Editing a minibinder against an amino acid racemase

The binder covers a patch of the Pseudobutyrivibrio amino acid racemase made up of the exposed edge of a β-strand, the helix beside it and the surrounding loops. In the starting design, an 81-residue minibinder, the fourth strand pairs with that edge while the binder's helix lies against the target's.

Target sequence: MKKLGIIGGLGPMATAYFMRRIIELTDAATDQENIEMIIYNCPSIPDRTGFILGENQESPFPKILEIARSLEHQNVDYIAMPCITAHYFHDQLADNVFIPVSNGIKEAAQYLKERGIKRVGIMATDGTASMHLFDSVFKDYDISCLYPDETDQKQVMSIIYDDVKAGKPVDIEKFFDVKAHLLDAGAEVIILGCTELSIAKRDIDVGAQVLDIVDVLAADCVKKCAKARPECENLITEV

Starting binder: MEYRRTNRWLYDKDDEKYYLDVYKNDEHILIELTDDDGKVLLAFLFDVDDKYTSEIIEELLDIAKRYVFGDGDGEIRQVDE

All structures and binding outcomes here are computed by a structure prediction model, not measured. Each trial edits the best design so far, called the parent, and is compared with it.

1. Y52R replaces a binder loop tyrosine that rests on target Pro12. Carrying this edit, the binder is predicted to attach less firmly. Arg52 lies against target Met13 instead, and binder Glu59 loses contact with target Ala16. A flexible, charged chain probably covers the proline less well than a flat ring does. The parent stays.

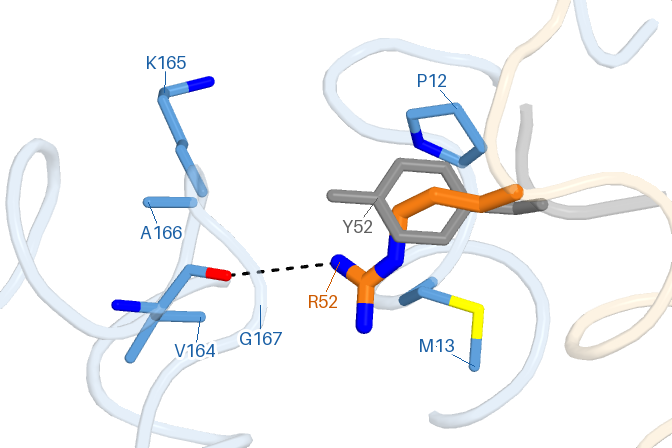
Y52R near target Pro12 and Met13, with the old side chain in gray, the new one in orange and target residues in blue. Each close-up shows one of several predicted models, with close polar atoms joined by dashes; some don't hold up in repeat predictions, and the text doesn't count them.

2. R66L edits the binder's helix, where Arg66 touches target Ile23 and forms a salt bridge with Glu24, but also sits near the like charge of Arg20. Predicted binding improves. Leu66 keeps only the Ile23 contact, which suggests that nonpolar packing free of repulsion is worth more here than the salt bridge. This variant becomes the parent.

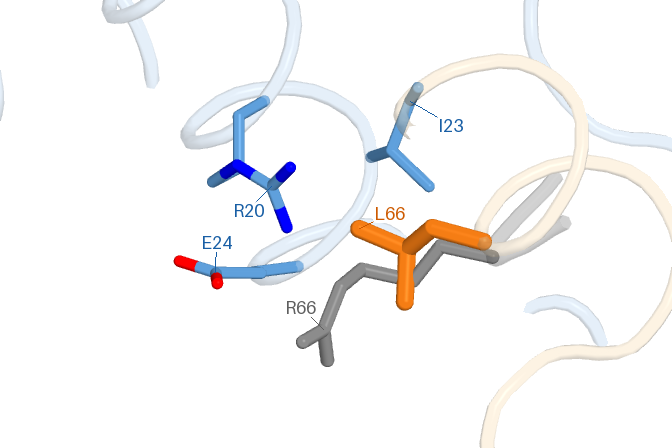
R66L beside target Arg20, Ile23 and Glu24.

3. L42N+L45A+D62K+L66I spans the binder's pairing strand and helix. Leu42 touches target Met37, while Leu45 lies on target Tyr40 and makes backbone hydrogen bonds with Ile39 and Asn41. Asp62 pairs with target Arg20, and Leu66 meets target Ile23. The combination is computed to be strongly unfavorable, and the model cannot place the binder reliably. Lost nonpolar surface and a positive charge facing Arg20 are plausible causes, but the edits cannot be separated. All are dropped.

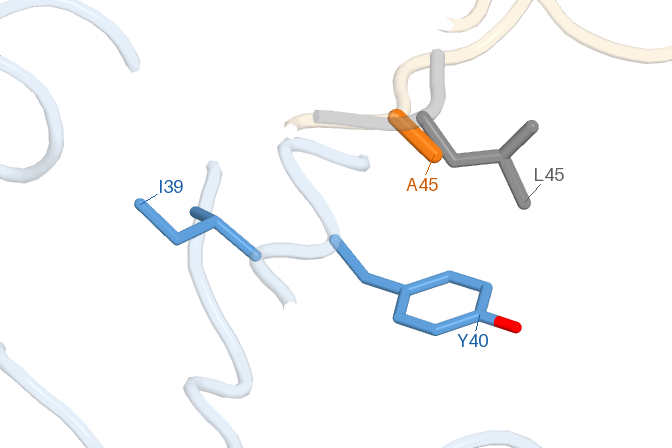
L45A beside target Ile39 and Tyr40.

4. E59F changes a helix glutamate that lies against target Met13 in the parent. After this edit, predicted affinity is much lower. Phe59 contacts target Ala16, and binder Asp62 loses its salt bridge with target Arg20. A rigid ring may fit poorly between the helices, and it removes a negative charge near that arginine. Glu59 is retained.

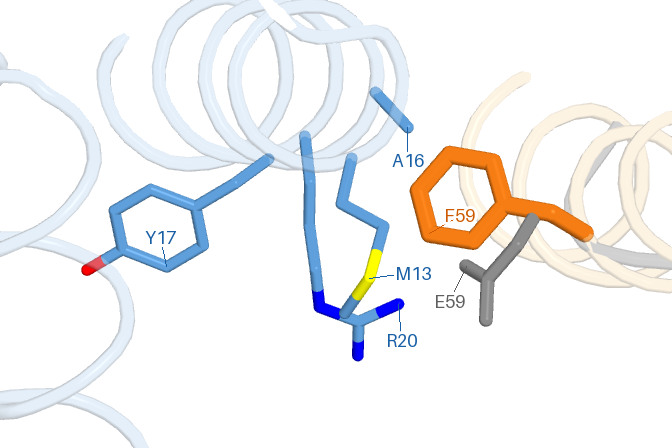
E59F among target Met13, Ala16, Tyr17 and Arg20.

5. L41K alters a residue of the pairing strand whose only steady contact is a backbone hydrogen bond with target Met37. The variant is predicted to be a stronger binder than the parent. Lys41 keeps that bond and adds a salt bridge with target Glu36, and binder Lys13 regains one with target Asp31. The lysine probably helps by matching this acidic stretch, and it is carried forward.

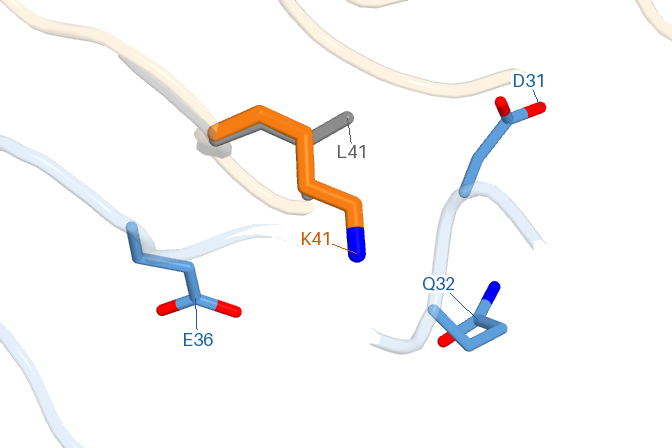
L41K near target Asp31, Gln32 and Glu36.

6. D47S+I56V changes strand residue Asp47, which hydrogen-bonds to target Ser44, and helix residue Ile56, which only grazes target Pro12 and Asn41. By the model's reckoning, the variant binds more strongly than the parent. Ser47 rests on target Pro43, and Val56 on Pro12 and Met13. Binder Leu42 and Phe44 gain contacts with target Met19 and Pro12, respectively, although a few others lapse, including the Lys13 salt bridge. Smaller side chains may let the surfaces settle together, but neither edit can be credited alone. Both are kept.

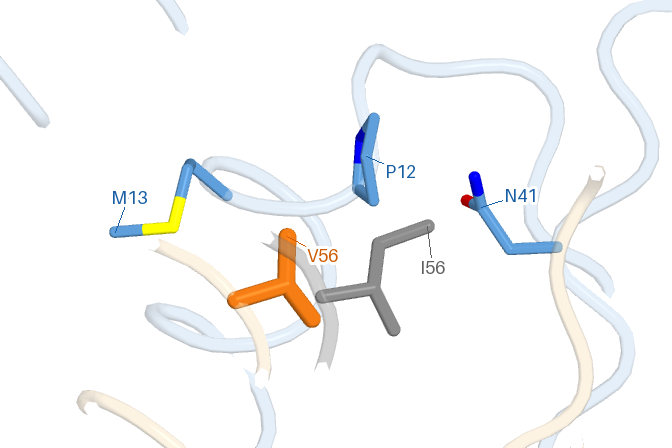
I56V beside target Pro12, Met13 and Asn41.

7. L42N, taken alone, replaces the strand leucine lying on target Met19 and Met37. With it, the binder is expected to attach far less firmly. Asn42 still touches both methionines, but binder Lys41 loses its hold on target Glu36, and binder Phe44 leaves target Pro12. The likely cost is burying a polar amide against side chains that offer it no good hydrogen bonds. Leu42 stays.

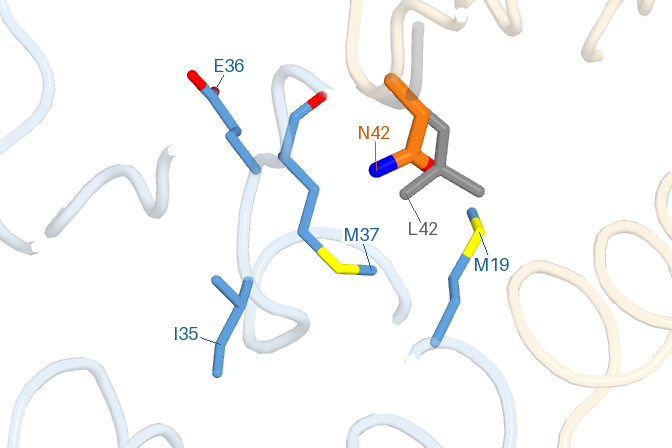
L42N among target Met19, Ile35, Glu36 and Met37.

8. D50E+L66F enlarges loop residue Asp50, which touches target Pro12, and helix residue Leu66, which touches target Ile23. Predicted binding weakens sharply. Glu50 moves over to target Cys42 and Ser44, hydrogen-bonding with the serine, while Phe66 spreads across target Arg20, Ile23 and Glu24. Binder Phe44 loses target Pro12 and Ala16. The new contacts may come at the expense of the central packing, though either edit could be responsible. Neither is kept.

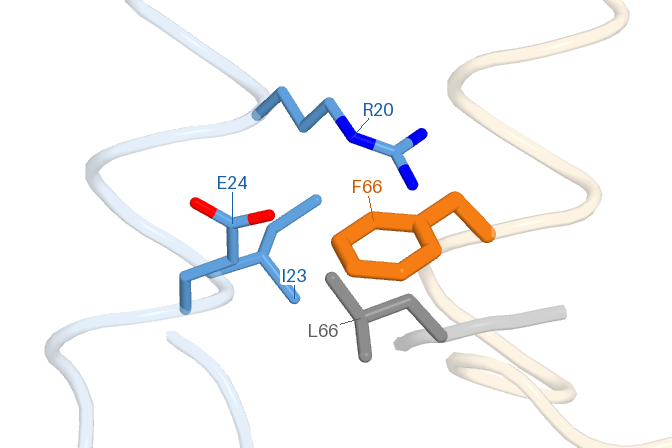
L66F beside target Arg20, Ile23 and Glu24.

9. Y67W edits a helix tyrosine that lies on target Ile23, Asn34 and Ile35 and hydrogen-bonds with the last two. The computed effect on binding is negligible. Trp67 preserves the hydrogen bonds and trades packing on target Ile35 for packing on Asp31. Either aromatic side chain appears able to do this job, and the parent stands.

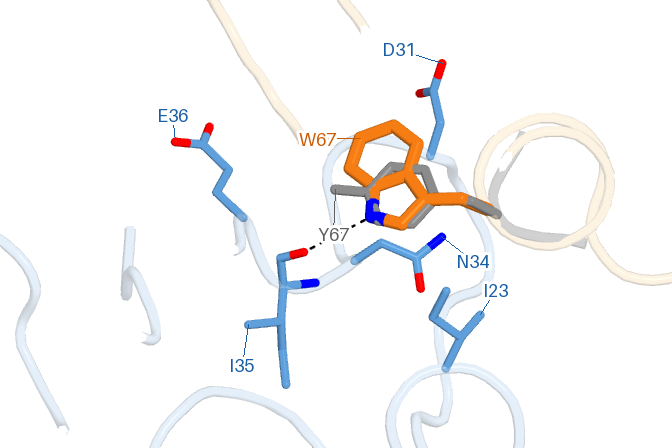
Y67W among target Ile23, Asp31, Asn34, Ile35 and Glu36.

10. E16D+Y18R+L42Y+V56T reaches across the interface. On the binder's second strand, Glu16 sits near the like charge of target Asp31, and Tyr18 touches and hydrogen-bonds to the same residue. Leu42 lies on target Met19 and Met37, and Val56 on target Pro12 and Met13. After these edits, predicted affinity is far lower, and no dependable bound arrangement emerges. Tyrosine may crowd the methionines, and threonine adds polarity to a nonpolar contact, but no single cause is established. The set is discarded.

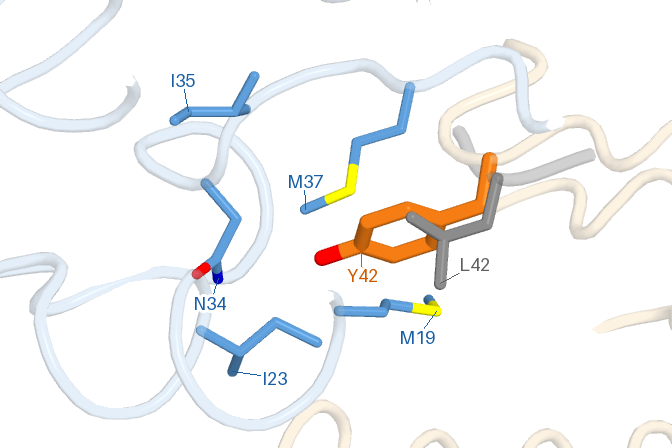
L42Y among target Met19, Ile23, Asn34, Ile35 and Met37.

11. D80E lengthens a residue near the binder's C-terminus that has no lasting contact with the target. The variant is essentially no different from the parent in predicted binding. Glu80 also stays clear of the target, as might be expected of so mild a change, although binder Asp50 loses its contact with target Pro12. The parent is unchanged.

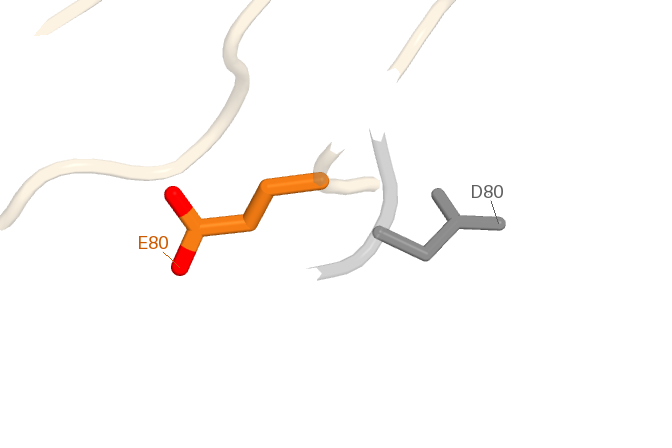
D80E, with no target residue close enough to be drawn.

12. A43S+D49H+Y52F+D71K combines a strand edit with loop edits. Ala43 touches target Ile38 and makes backbone hydrogen bonds with Met37 and Ile39. Tyr52 now only brushes target Lys165 and Gly167, while Asp49 and Asp71 make no steady contact. The model rates this variant a stronger binder than the parent. Ser43 preserves the alanine's contacts, His49 remains free, and Phe52 settles on target Ala166 and Gly167. Lys71 approaches target Arg229, a like charge, which would hardly explain a gain. The phenylalanine's packing is a plausible contributor, but it is not tested alone. All four edits are carried forward.

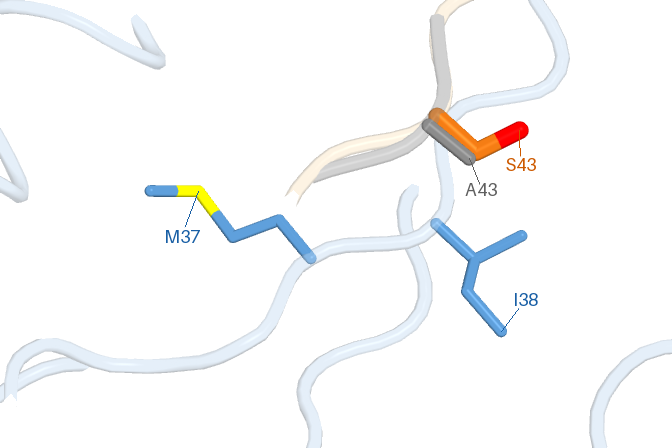
A43S beside target Met37 and Ile38.

13. L42N is applied to the new parent, where the leucine still lies on target Met19 and Met37. The binder is predicted to attach much less firmly, and this time its position on the target is uncertain. Agreement with trial 7 strengthens the inference that this site needs a nonpolar side chain. The edit is dropped.

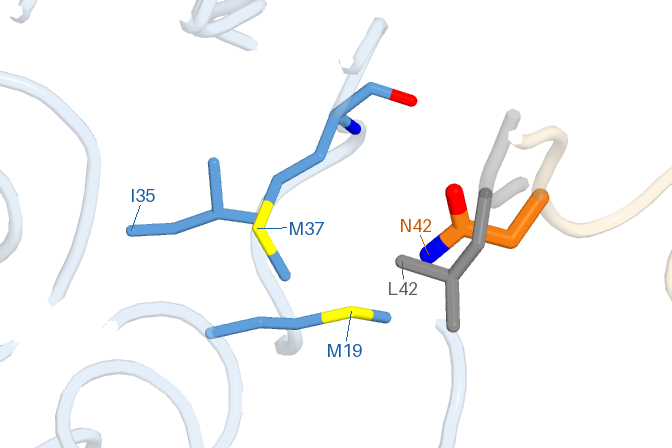
L42N near target Met19, Ile35 and Met37.

14. L66D puts an acid in place of the helix leucine that touches target Ile23. Computed binding falls steeply. Asp66 forms a salt bridge with target Arg20 but gives up Ile23. Binder Phe44 also loses target Pro12 and Thr15, and binder Phe46 loses Pro12. Leucine has now outperformed both arginine and aspartate, suggesting that covering Ile23 with an uncharged side chain matters more than pairing with either neighboring charge. Leu66 stays.

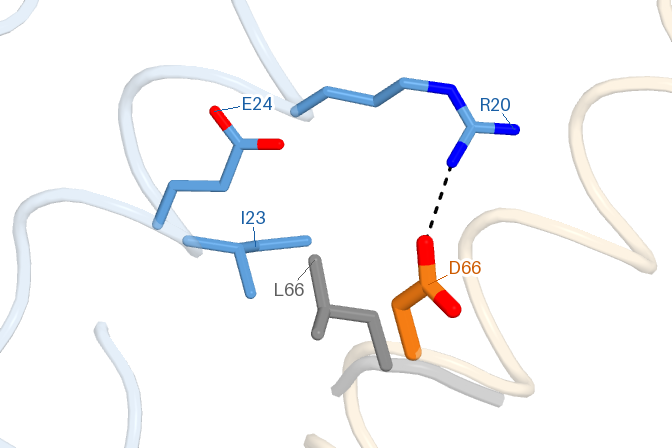
L66D beside target Arg20, Ile23 and Glu24.

15. Y67W returns in the current parent, whose tyrosine still meets target Ile23, Asn34 and Ile35. It has no appreciable predicted effect. Trp67 again keeps the hydrogen bonds and exchanges packing on target Ile35 for Asp31, apparently an even trade. Tyr67 is retained.

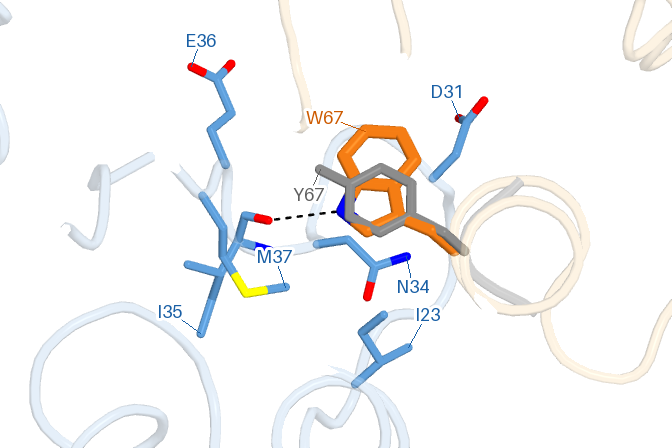
Y67W near target Ile23, Asp31 and Asn34 through Met37.

16. D73K reverses the charge of a binder loop residue with no stable target contact. Afterward, predicted affinity is about the same. Lys73 makes no steady contact either. Binder Lys71 is no longer close to target Arg229, which suggests that this repulsion matters little. The parent stands.

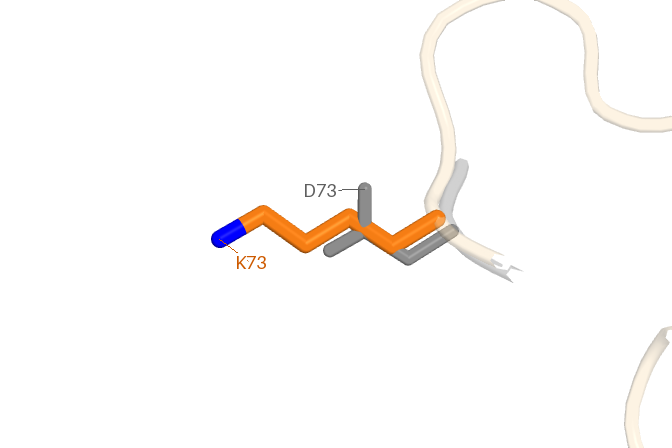
D73K, with no target residue within drawing distance.

17. K41V replaces the strand lysine, which now forms salt bridges with target Glu33 and Glu36, lies against Glu36 and bonds through its backbone to Met37. The variant is predicted to be a much weaker binder than the parent. Val41 retains only the backbone bond. Valine generally suits strands, so the loss probably reflects the missing charge and reach, in agreement with lysine's advantage over leucine in trial 5. Lys41 stays.

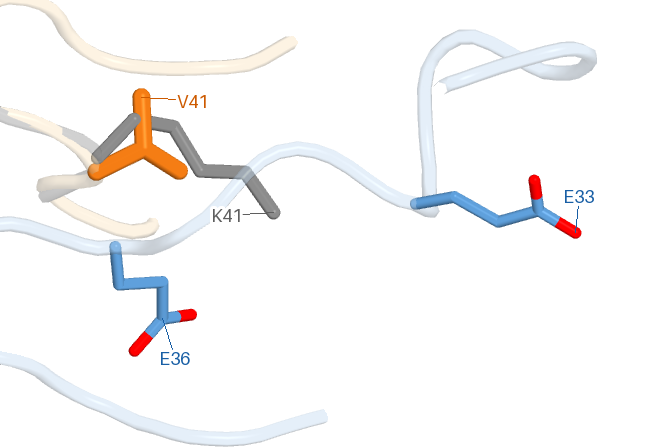
K41V beside target Glu33 and Glu36.

18. S54E+Y67W edits two helix residues: Ser54, which has no steady target contact, and Tyr67, which meets target Ile23, Asn34 and Ile35. By the model's reckoning, the variant binds about as well as the parent. Glu54 remains free, and Trp67 behaves as before. Binder Leu42 loses target Met19, and binder Asp62 its salt bridge with target Arg20, so the contacts do not fully explain the even result. Neither edit is kept.

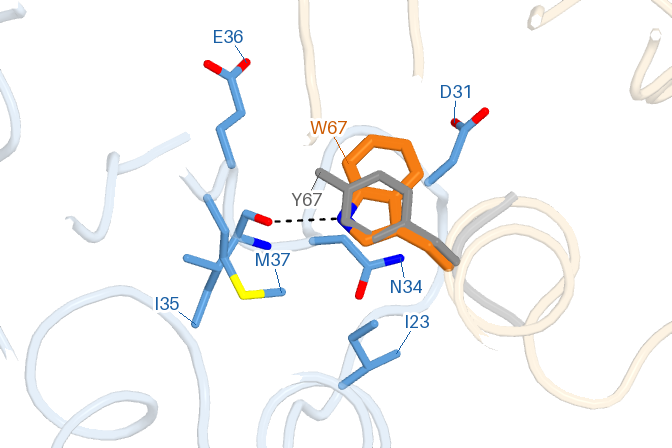
Y67W with target Ile23, Asp31, Asn34, Ile35, Glu36 and Met37.

The best design is the one from trial 12, carrying L41K+A43S+D47S+D49H+Y52F+I56V+R66L+D71K. It is predicted to bind far better than the starting design, and its interface is modelled with confidence.

Final binder: MEYRRTNRWLYDKDDEKYYLDVYKNDEHILIELTDDDGKVKLSFLFSVHDKFTSEVIEELLDIAKLYVFGKGDGEIRQVDE

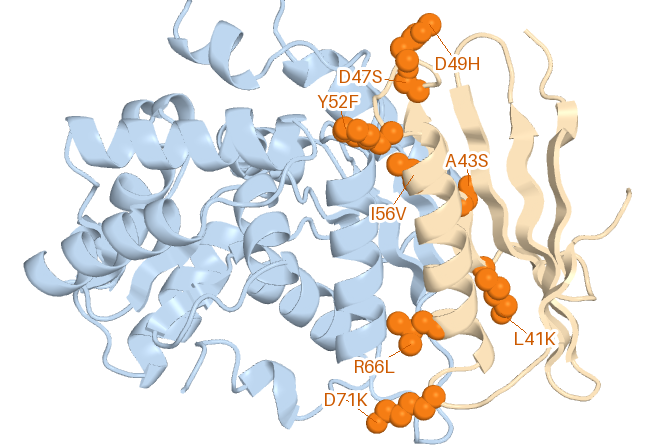
The final complex, with the target in pale blue, the binder in pale orange and side chains that differ from the start as orange spheres.

Against this target, the predictions favor a paired strand with nonpolar packing beside it. Binder residues 41, 43 and 45 make backbone hydrogen bonds along target Met37 to Asn41. Binder Leu42, Phe44, Leu60 and Ile63 gather around target Met19, and Phe44, Phe46 and Val56 cover target Pro12. Single edits give the clearest support to leucine at 42, leucine at 66 against target Ile23, and lysine at 41 facing target Glu33 and Glu36. Position 67 accepts tyrosine or tryptophan. The best design also keeps acids at 59 and 62 near target Arg20, and has small residues at 47 and 56 and an aromatic ring at 52, although Ser47, Val56 and Phe52 arrive only in combinations.

The predictions argue against a polar amide at 42, a charge at 66, an aliphatic residue at 41, phenylalanine at 59 and arginine at 52. Edits away from the interface, at 73 and 80, offer little, and new contacts at the rim appear to be a poor trade when the nonpolar center loosens.